Researcher: The target is 6-carboxy-5,6,7,8-tetrahydropterin synthase: MYQLVVQVSFCGAHFLRDYEGPCANLHGHNYRVEARVSGSQLDGSGMLVDFKRVKQLLEDIVCPFDHRVTNEVPPFDEMNPTAENMARFVYGRLTEAVRPLGLKVDSVGIWETEKYGAFYSPGE

The starting minibinder is: SFEERMQEYANDIAFFRQELKKLQEKLAAAGEDEVAERAKIRRAIRYVKRIIALLLQHMQQEQEAEQQ

Folding the sequences together gives this model.
């Protein structure tokens, strides 16, 4: 079993609805998105998959959020754009994107700062 | 505190102004035949300008509320 790690970045602003802390105010983040993708079959070049291909899939998924107020981009027009909710959303989209490649998404992480991130992986 | 919130607004505004500058430079460097890429960059510029305007608006509203 082999695992690749791919990271992309985007920036945007958000606020949390129905919340009384500082995150209720509009504020910006430079997000870092990390995906861990696995499989067991190497190709003829000895690669599980080209990193650039997975990177491009991940970039396509986050592109609608880039430079946006996240609360205005579905599904976050109907749920709070917490790091946890974003991680789960990206996980679901990337899972479908890599399925034709015979790959599994192990986890997706969303980092709102250099120190704080949330990871999503399904329970067994 | 009020002072900390004002500093946070200022920091975010500065961050997005720098993003705007990067996008404007990217647009200037893009070839005129790259129509789709240029359109994408122009949309990003519009979005960032809106974020800056919202941050400035919220900052001003909090300043006015503090003086009351």

Modeller: All structures and effects on binding described here are computed predictions, not laboratory measurements.

Researcher: Binder L55, in helix 2, rests against target L26. What does L55N do?

Modeller: The modelled interface deteriorates sharply, so the starting design remains the reference. The candidate cannot be placed reliably on the target. Probably a polar amide is a poor substitute for leucine against the hydrophobic side chain of target L26.

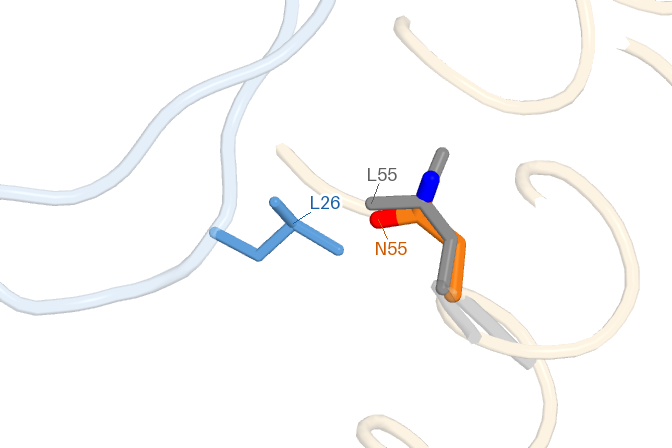
L55N laid onto the earlier design's pose beside target L26, with the old side chain gray, the new one orange and the target blue. Each close-up shows one of several predicted models, with close polar atoms joined by dashes; some don't hold up in repeat predictions, and the text doesn't count them.

Researcher: What about R5F+F16L in helix 1? Binder R5 grazes target N25, and F16 lies against target G12, A13 and G28.

Modeller: There is a large deterioration, with no dependable binding pose. Leucine may fail to cover the surface those small target residues leave open to a flat ring, but either mutation could be responsible.

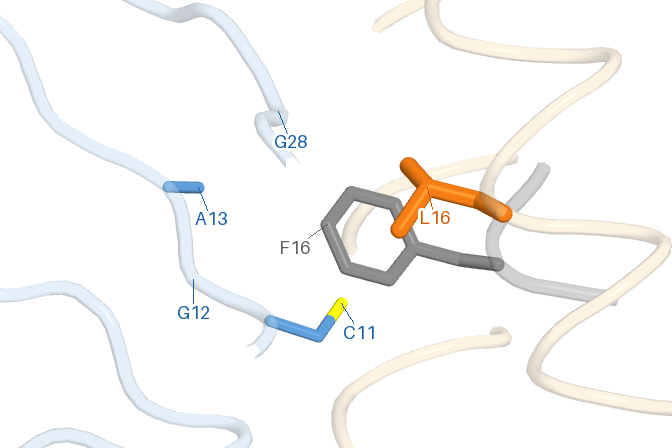
F16L beside target C11, G12, A13 and G28.

Researcher: Binder Y47, in helix 2, contacts target R68. How does Y47N fare?

Modeller: The modelled interface is essentially unchanged, and the reference stays. N47 still reaches target R68, which suggests that this contact does not need an aromatic ring.

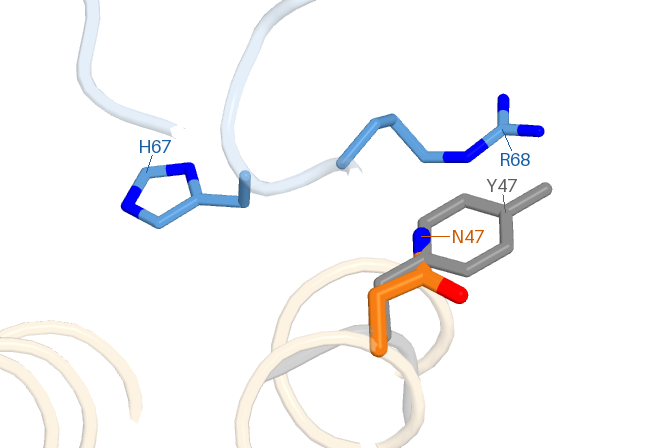
Y47N with target H67 and R68.

Researcher: And A44E, where the helix 2 alanine only brushes target H67?

Modeller: The modelled interface holds level, so the mutation is not kept. Binder E44 sits near the similarly negative target D66, while binder Y47 gains contact with target H67. The repulsion and the added packing may offset each other.

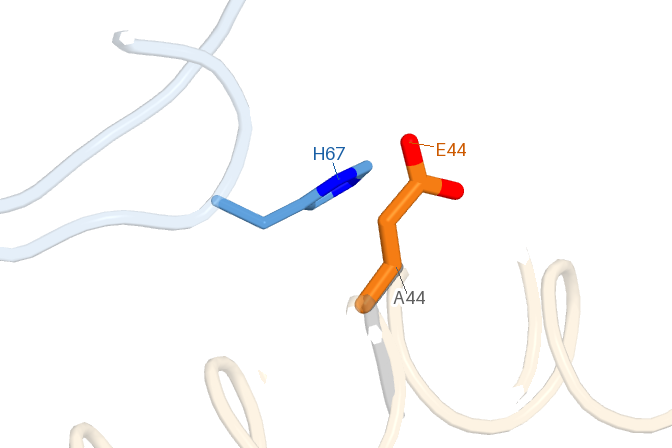
A44E near target H67.

Researcher: F15L+A44G changes that same alanine along with binder F15, which meets target C11 and N30 from helix 1. What happens?

Modeller: The modelled interface improves, and this candidate becomes the reference. L15 touches target C11 and G28, while G44 still only skims target H67. Binder F16 adds a contact with target C11, and Y47 with target H67. Smaller side chains may let their neighbours settle closer, though neither mutation can be credited alone.

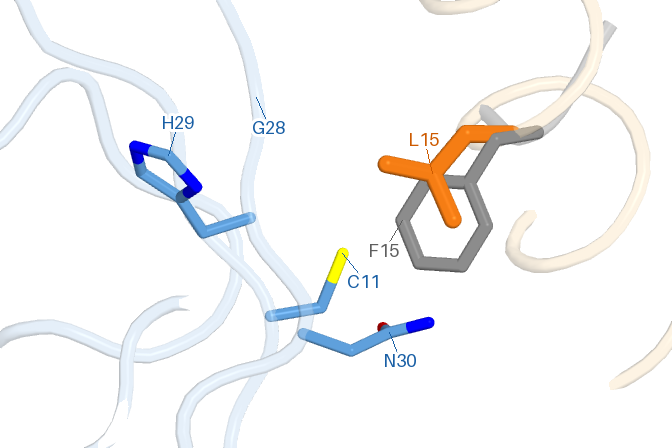
F15L among target C11, G28, H29 and N30.

Researcher: Binder Y47 now touches both target H67 and R68. What does Y47N do here?

Modeller: This time the modelled interface improves, and N47 joins the reference. It keeps the contact with target H67 and gives up R68. The contacts do not explain the gain, but since the same mutation was neutral before, its effect appears to depend on F15L+A44G.

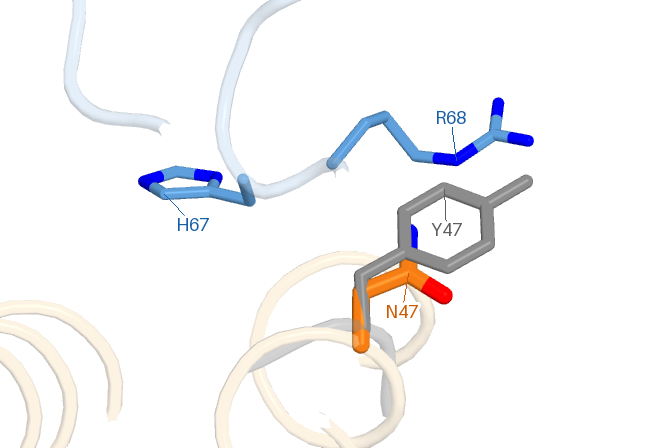
Y47N beside target H67 and R68.

Researcher: How about F16I+L55Y? Binder F16 covers target C11, G12, A13 and G28, and L55 meets target L26.

Modeller: The modelled interface deteriorates severely, leaving no trustworthy pose, and the pair is dropped. Branched isoleucine may not lie flat as the ring does, and tyrosine may be too large for the leucine's place. Their effects cannot be separated.

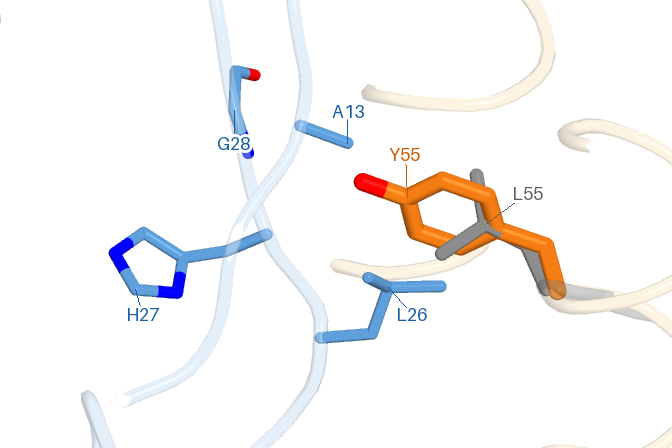
L55Y with target A13, L26, H27 and G28.

Researcher: Binder E8, in helix 1, has no consistent contact with the target. Does E8Q matter?

Modeller: It leaves the modelled interface about the same and is not carried forward. Q8 finds no lasting partner either, which is probably why removing the charge makes little difference.

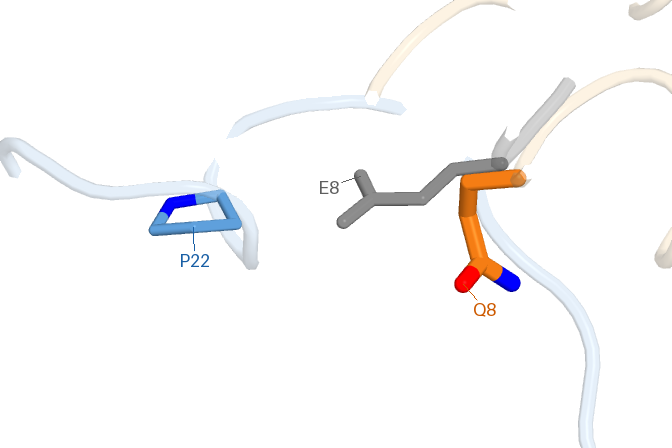
E8Q near target P22.

Researcher: What follows from N47T, given that binder N47 leans on target H67?

Modeller: A steep deterioration of the modelled interface, so N47 stays. T47 contacts target R68 instead, and binder R43 comes against that arginine, bringing positive charges together. Binder I51 loses target R68, and H58 loses target L26. Threonine, which branches close to the backbone, may shift how helix 2 sits.

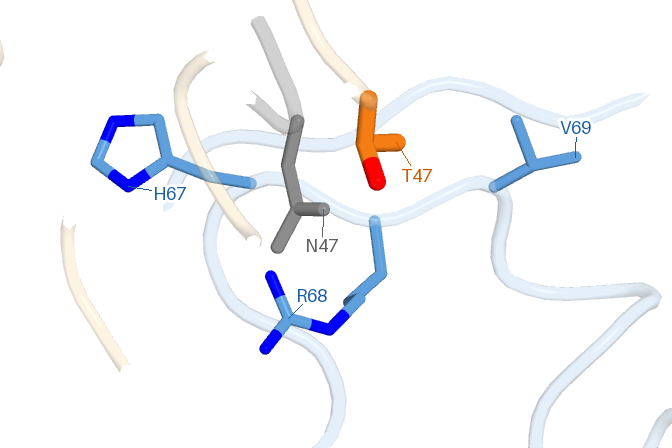
N47T with target H67, R68 and V69.

Researcher: Consider F16Y+L23P, both in helix 1. Binder F16 occupies the patch around target G12 and G28, and L23 touches target H67.

Modeller: The modelled interface deteriorates greatly, no pose is credible, and the reference stands. Proline tends to disrupt helices, and tyrosine's hydroxyl may find no room in that patch. Either could account for the result.

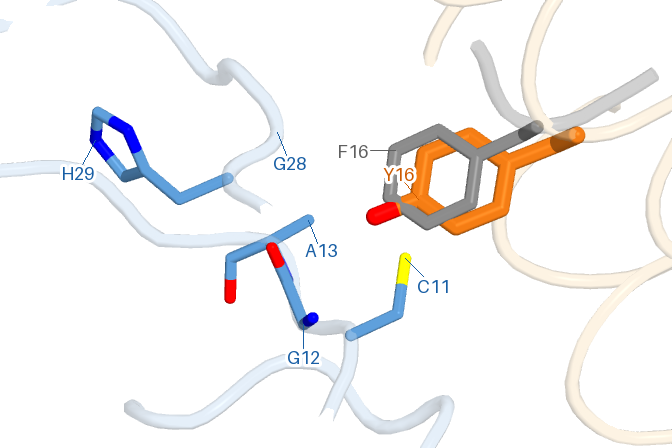
F16Y beside target C11, G12, A13, G28 and H29.

Researcher: Binder E19, in helix 1, contacts target C11 and H67 and hydrogen-bonds to the histidine, but lies near the negative target D66. What does E19G do?

Modeller: It makes the modelled interface deteriorate drastically and is discarded. The binder's placement becomes uncertain. Losing the hydrogen bond and packing, and loosening the helix with glycine, probably outweighs any relief from repulsion.

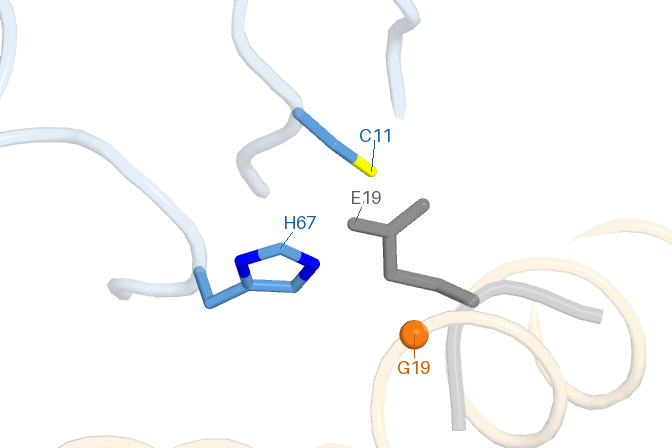
E19G with target C11 and H67.

Researcher: Binder L54 and L55 both press against target L26 from helix 2. How does L54W+L55I compare?

Modeller: The modelled interface deteriorates, so both leucines remain. W54 reaches target F15, L26 and V69, but I55 hardly meets L26. Binder H58 also loses target L26, and N47 loses target H67. The wider reach seems not to repay looser packing around L26, though neither mutation is isolated.

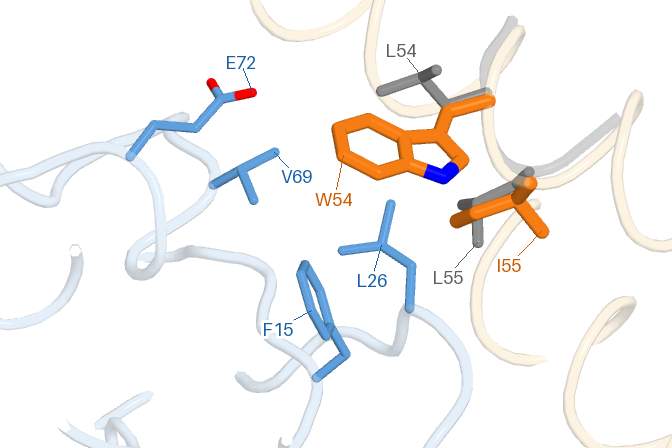
L54W+L55I among target F15, L26, V69 and E72.

Researcher: Binder D12, in helix 1, sits against target H27 and hydrogen-bonds to the backbone of target G28. What about D12E?

Modeller: With glutamate the modelled interface deteriorates, and the reference is retained. E12 makes both of those interactions, so the contacts offer no clear cause. A longer side chain may pay a conformational cost to reach the same backbone group.

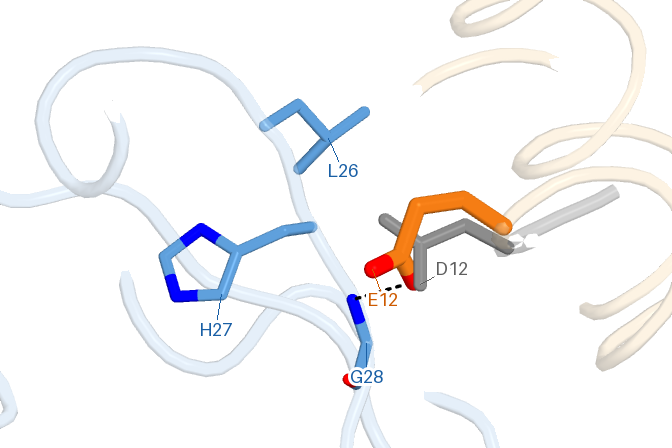
D12E beside target L26, H27 and G28.

Researcher: And E19D, which shortens the binder acid lying against target C11 and H67?

Modeller: The modelled interface deteriorates here too, and E19 stays. D19 keeps the C11 contact and the hydrogen bond to H67, and is no longer close to target D66, but it loses the packing against the histidine. Glutamate's extra carbon therefore seems useful.

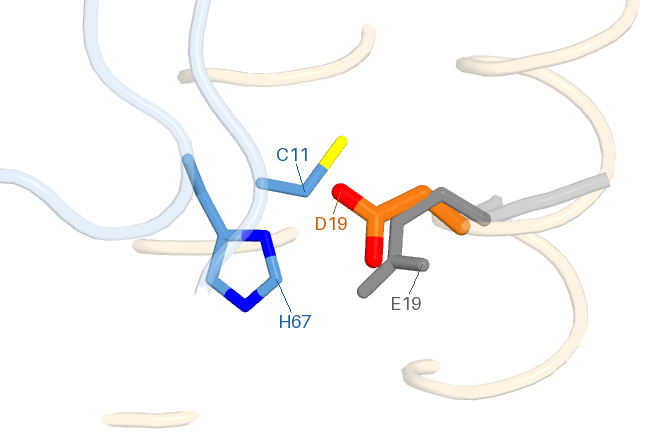
E19D with target C11 and H67.

Researcher: Binder E62, late in helix 2, makes only glancing contact with target N25. What is the effect of E62A?

Modeller: The modelled interface improves, making this the new reference. A62 has no regular target partner, but binder R5 now lies against target N25 and hydrogen-bonds to it. Removing the acid may free the arginine or clear its approach.

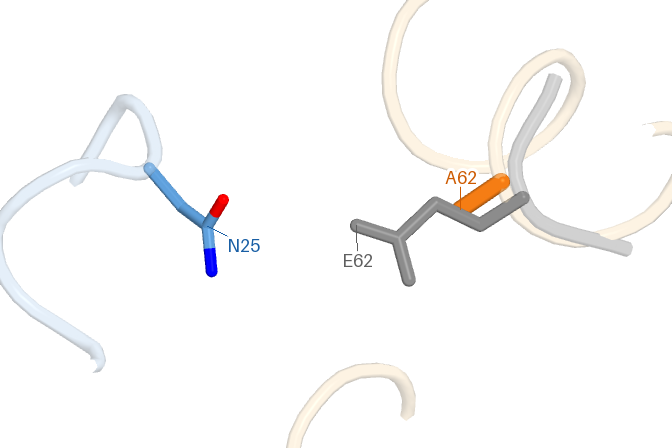
E62A near target N25.

Researcher: What if binder L23, next to target H67, becomes aromatic through L23F?

Modeller: That candidate's modelled interface deteriorates, and it is set aside. F23 still touches H67, but binder N47 no longer does, and binder L15 trades target H29 for C11. The larger ring may nudge the binder out of position.

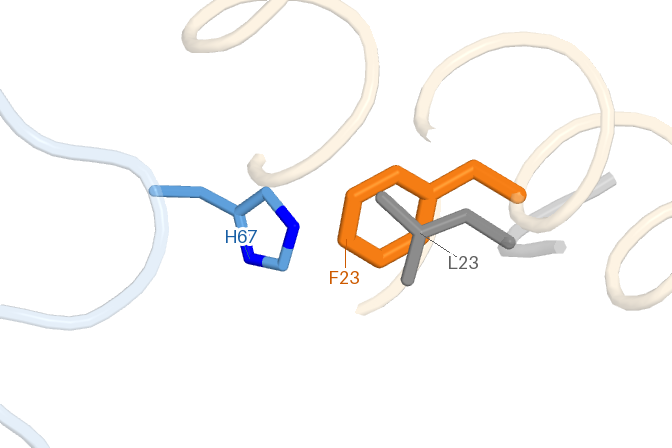
L23F beside target H67.

Researcher: How does E8Q+D12S fare? Binder E8 now just brushes target P22, while D12 contacts target H27 and bonds to the G28 backbone.

Modeller: The modelled interface improves, and both mutations enter the reference. Q8 settles against target P22 and H27, and S12 preserves the aspartate's interactions. Binder Y9, L15 and I51 gain target N25, N30 and V69, respectively. Neutral polar side chains may allow a closer approach. E8Q alone made little difference on an earlier reference, so it is unclear whether serine or the combination is responsible.

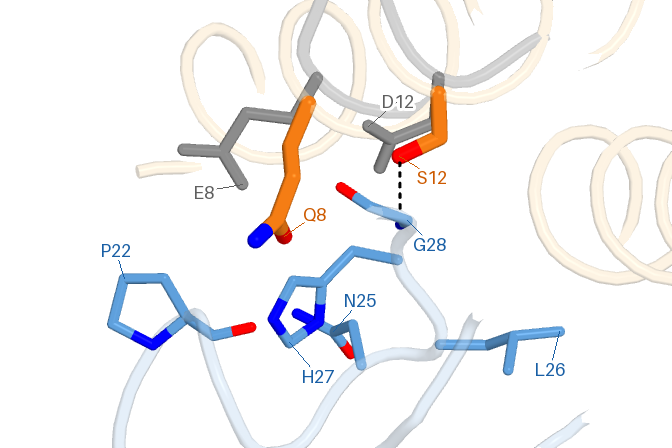
E8Q+D12S with target P22, N25, L26, H27 and G28.

Researcher: Binder M59, in helix 2, lacks a stable target contact. What does M59R change?

Modeller: The modelled interface is much as before, and the mutation is not adopted. R59 does not engage the target either. Binder Y9 loses target N25 and I51 loses target A13, apparently at little cost.

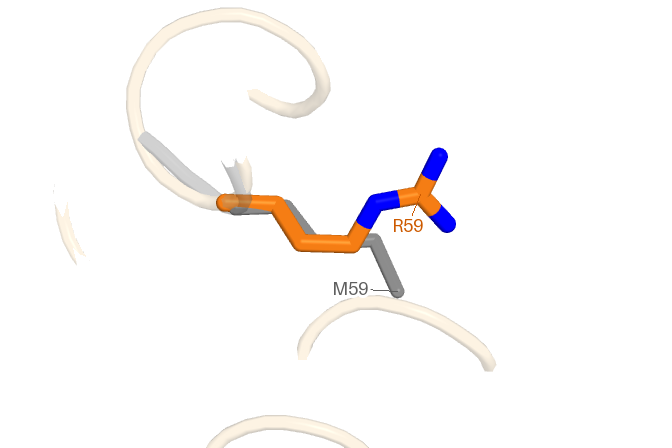
M59R, with no target residue close enough to be drawn.

Researcher: Binder V48, also in helix 2, abuts target H67. What about V48Y?

Modeller: The modelled interface deteriorates, so valine stays. Y48 reaches target C11 as well as H67, but binder E19 loses its hydrogen bond to H67, and L15 exchanges target N30 for G28. The ring probably intrudes on the space E19 uses.

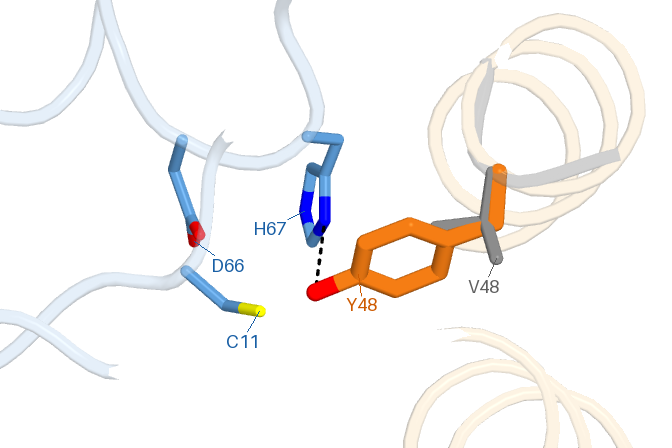
V48Y among target C11, D66 and H67.

Researcher: Which design is best overall?

Modeller: The one carrying E8Q+D12S+F15L+A44G+Y47N+E62A. Its modelled interface is greatly improved over the start and is predicted with confidence. Its sequence is: SFEERMQQYANSIALFRQELKKLQEKLAAAGEDEVAERAKIRRGIRNVKRIIALLLQHMQQAQEAEQQ

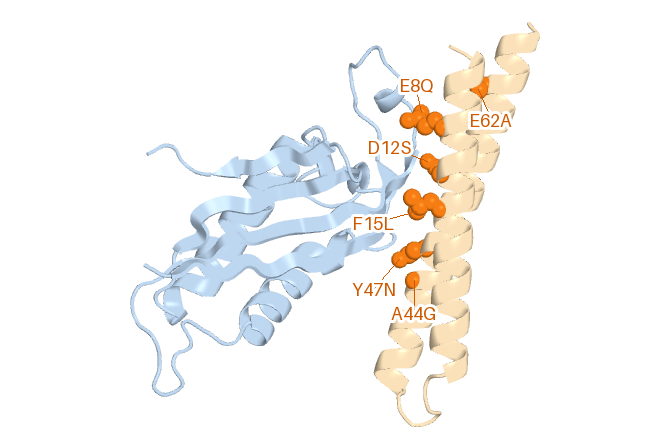
The final complex, with the target pale blue, the binder pale orange and side chains that differ from the start as orange spheres.

Researcher: What does this target want from a binder?

Modeller: On binder helix 1, the predictions favor a flat phenylalanine at 16 over target G12, A13 and G28, although that position only changes alongside others. They favor glutamate at 19, long enough both to lie against target H67 and to hydrogen-bond to it. Position 12 suits a short polar side chain bonding to the target G28 backbone, accompanied by Q8, L15 and an R5 able to reach target N25.

On helix 2, they favor leucines at 54 and 55, which join H58 around target L26. Compact N47 and V48 meet target H67, together with L23 from helix 1. Binder I51 supplies hydrophobic packing and R50 a salt bridge to target E72, though neither is tested by mutation.

The predictions argue against asparagine at binder position 55, threonine at 47, aromatic bulk at 23 or 48, a longer acid at 12 and a shorter side chain at 19. They also discourage large side chains that win new contacts at the expense of existing ones around target L26 and H67.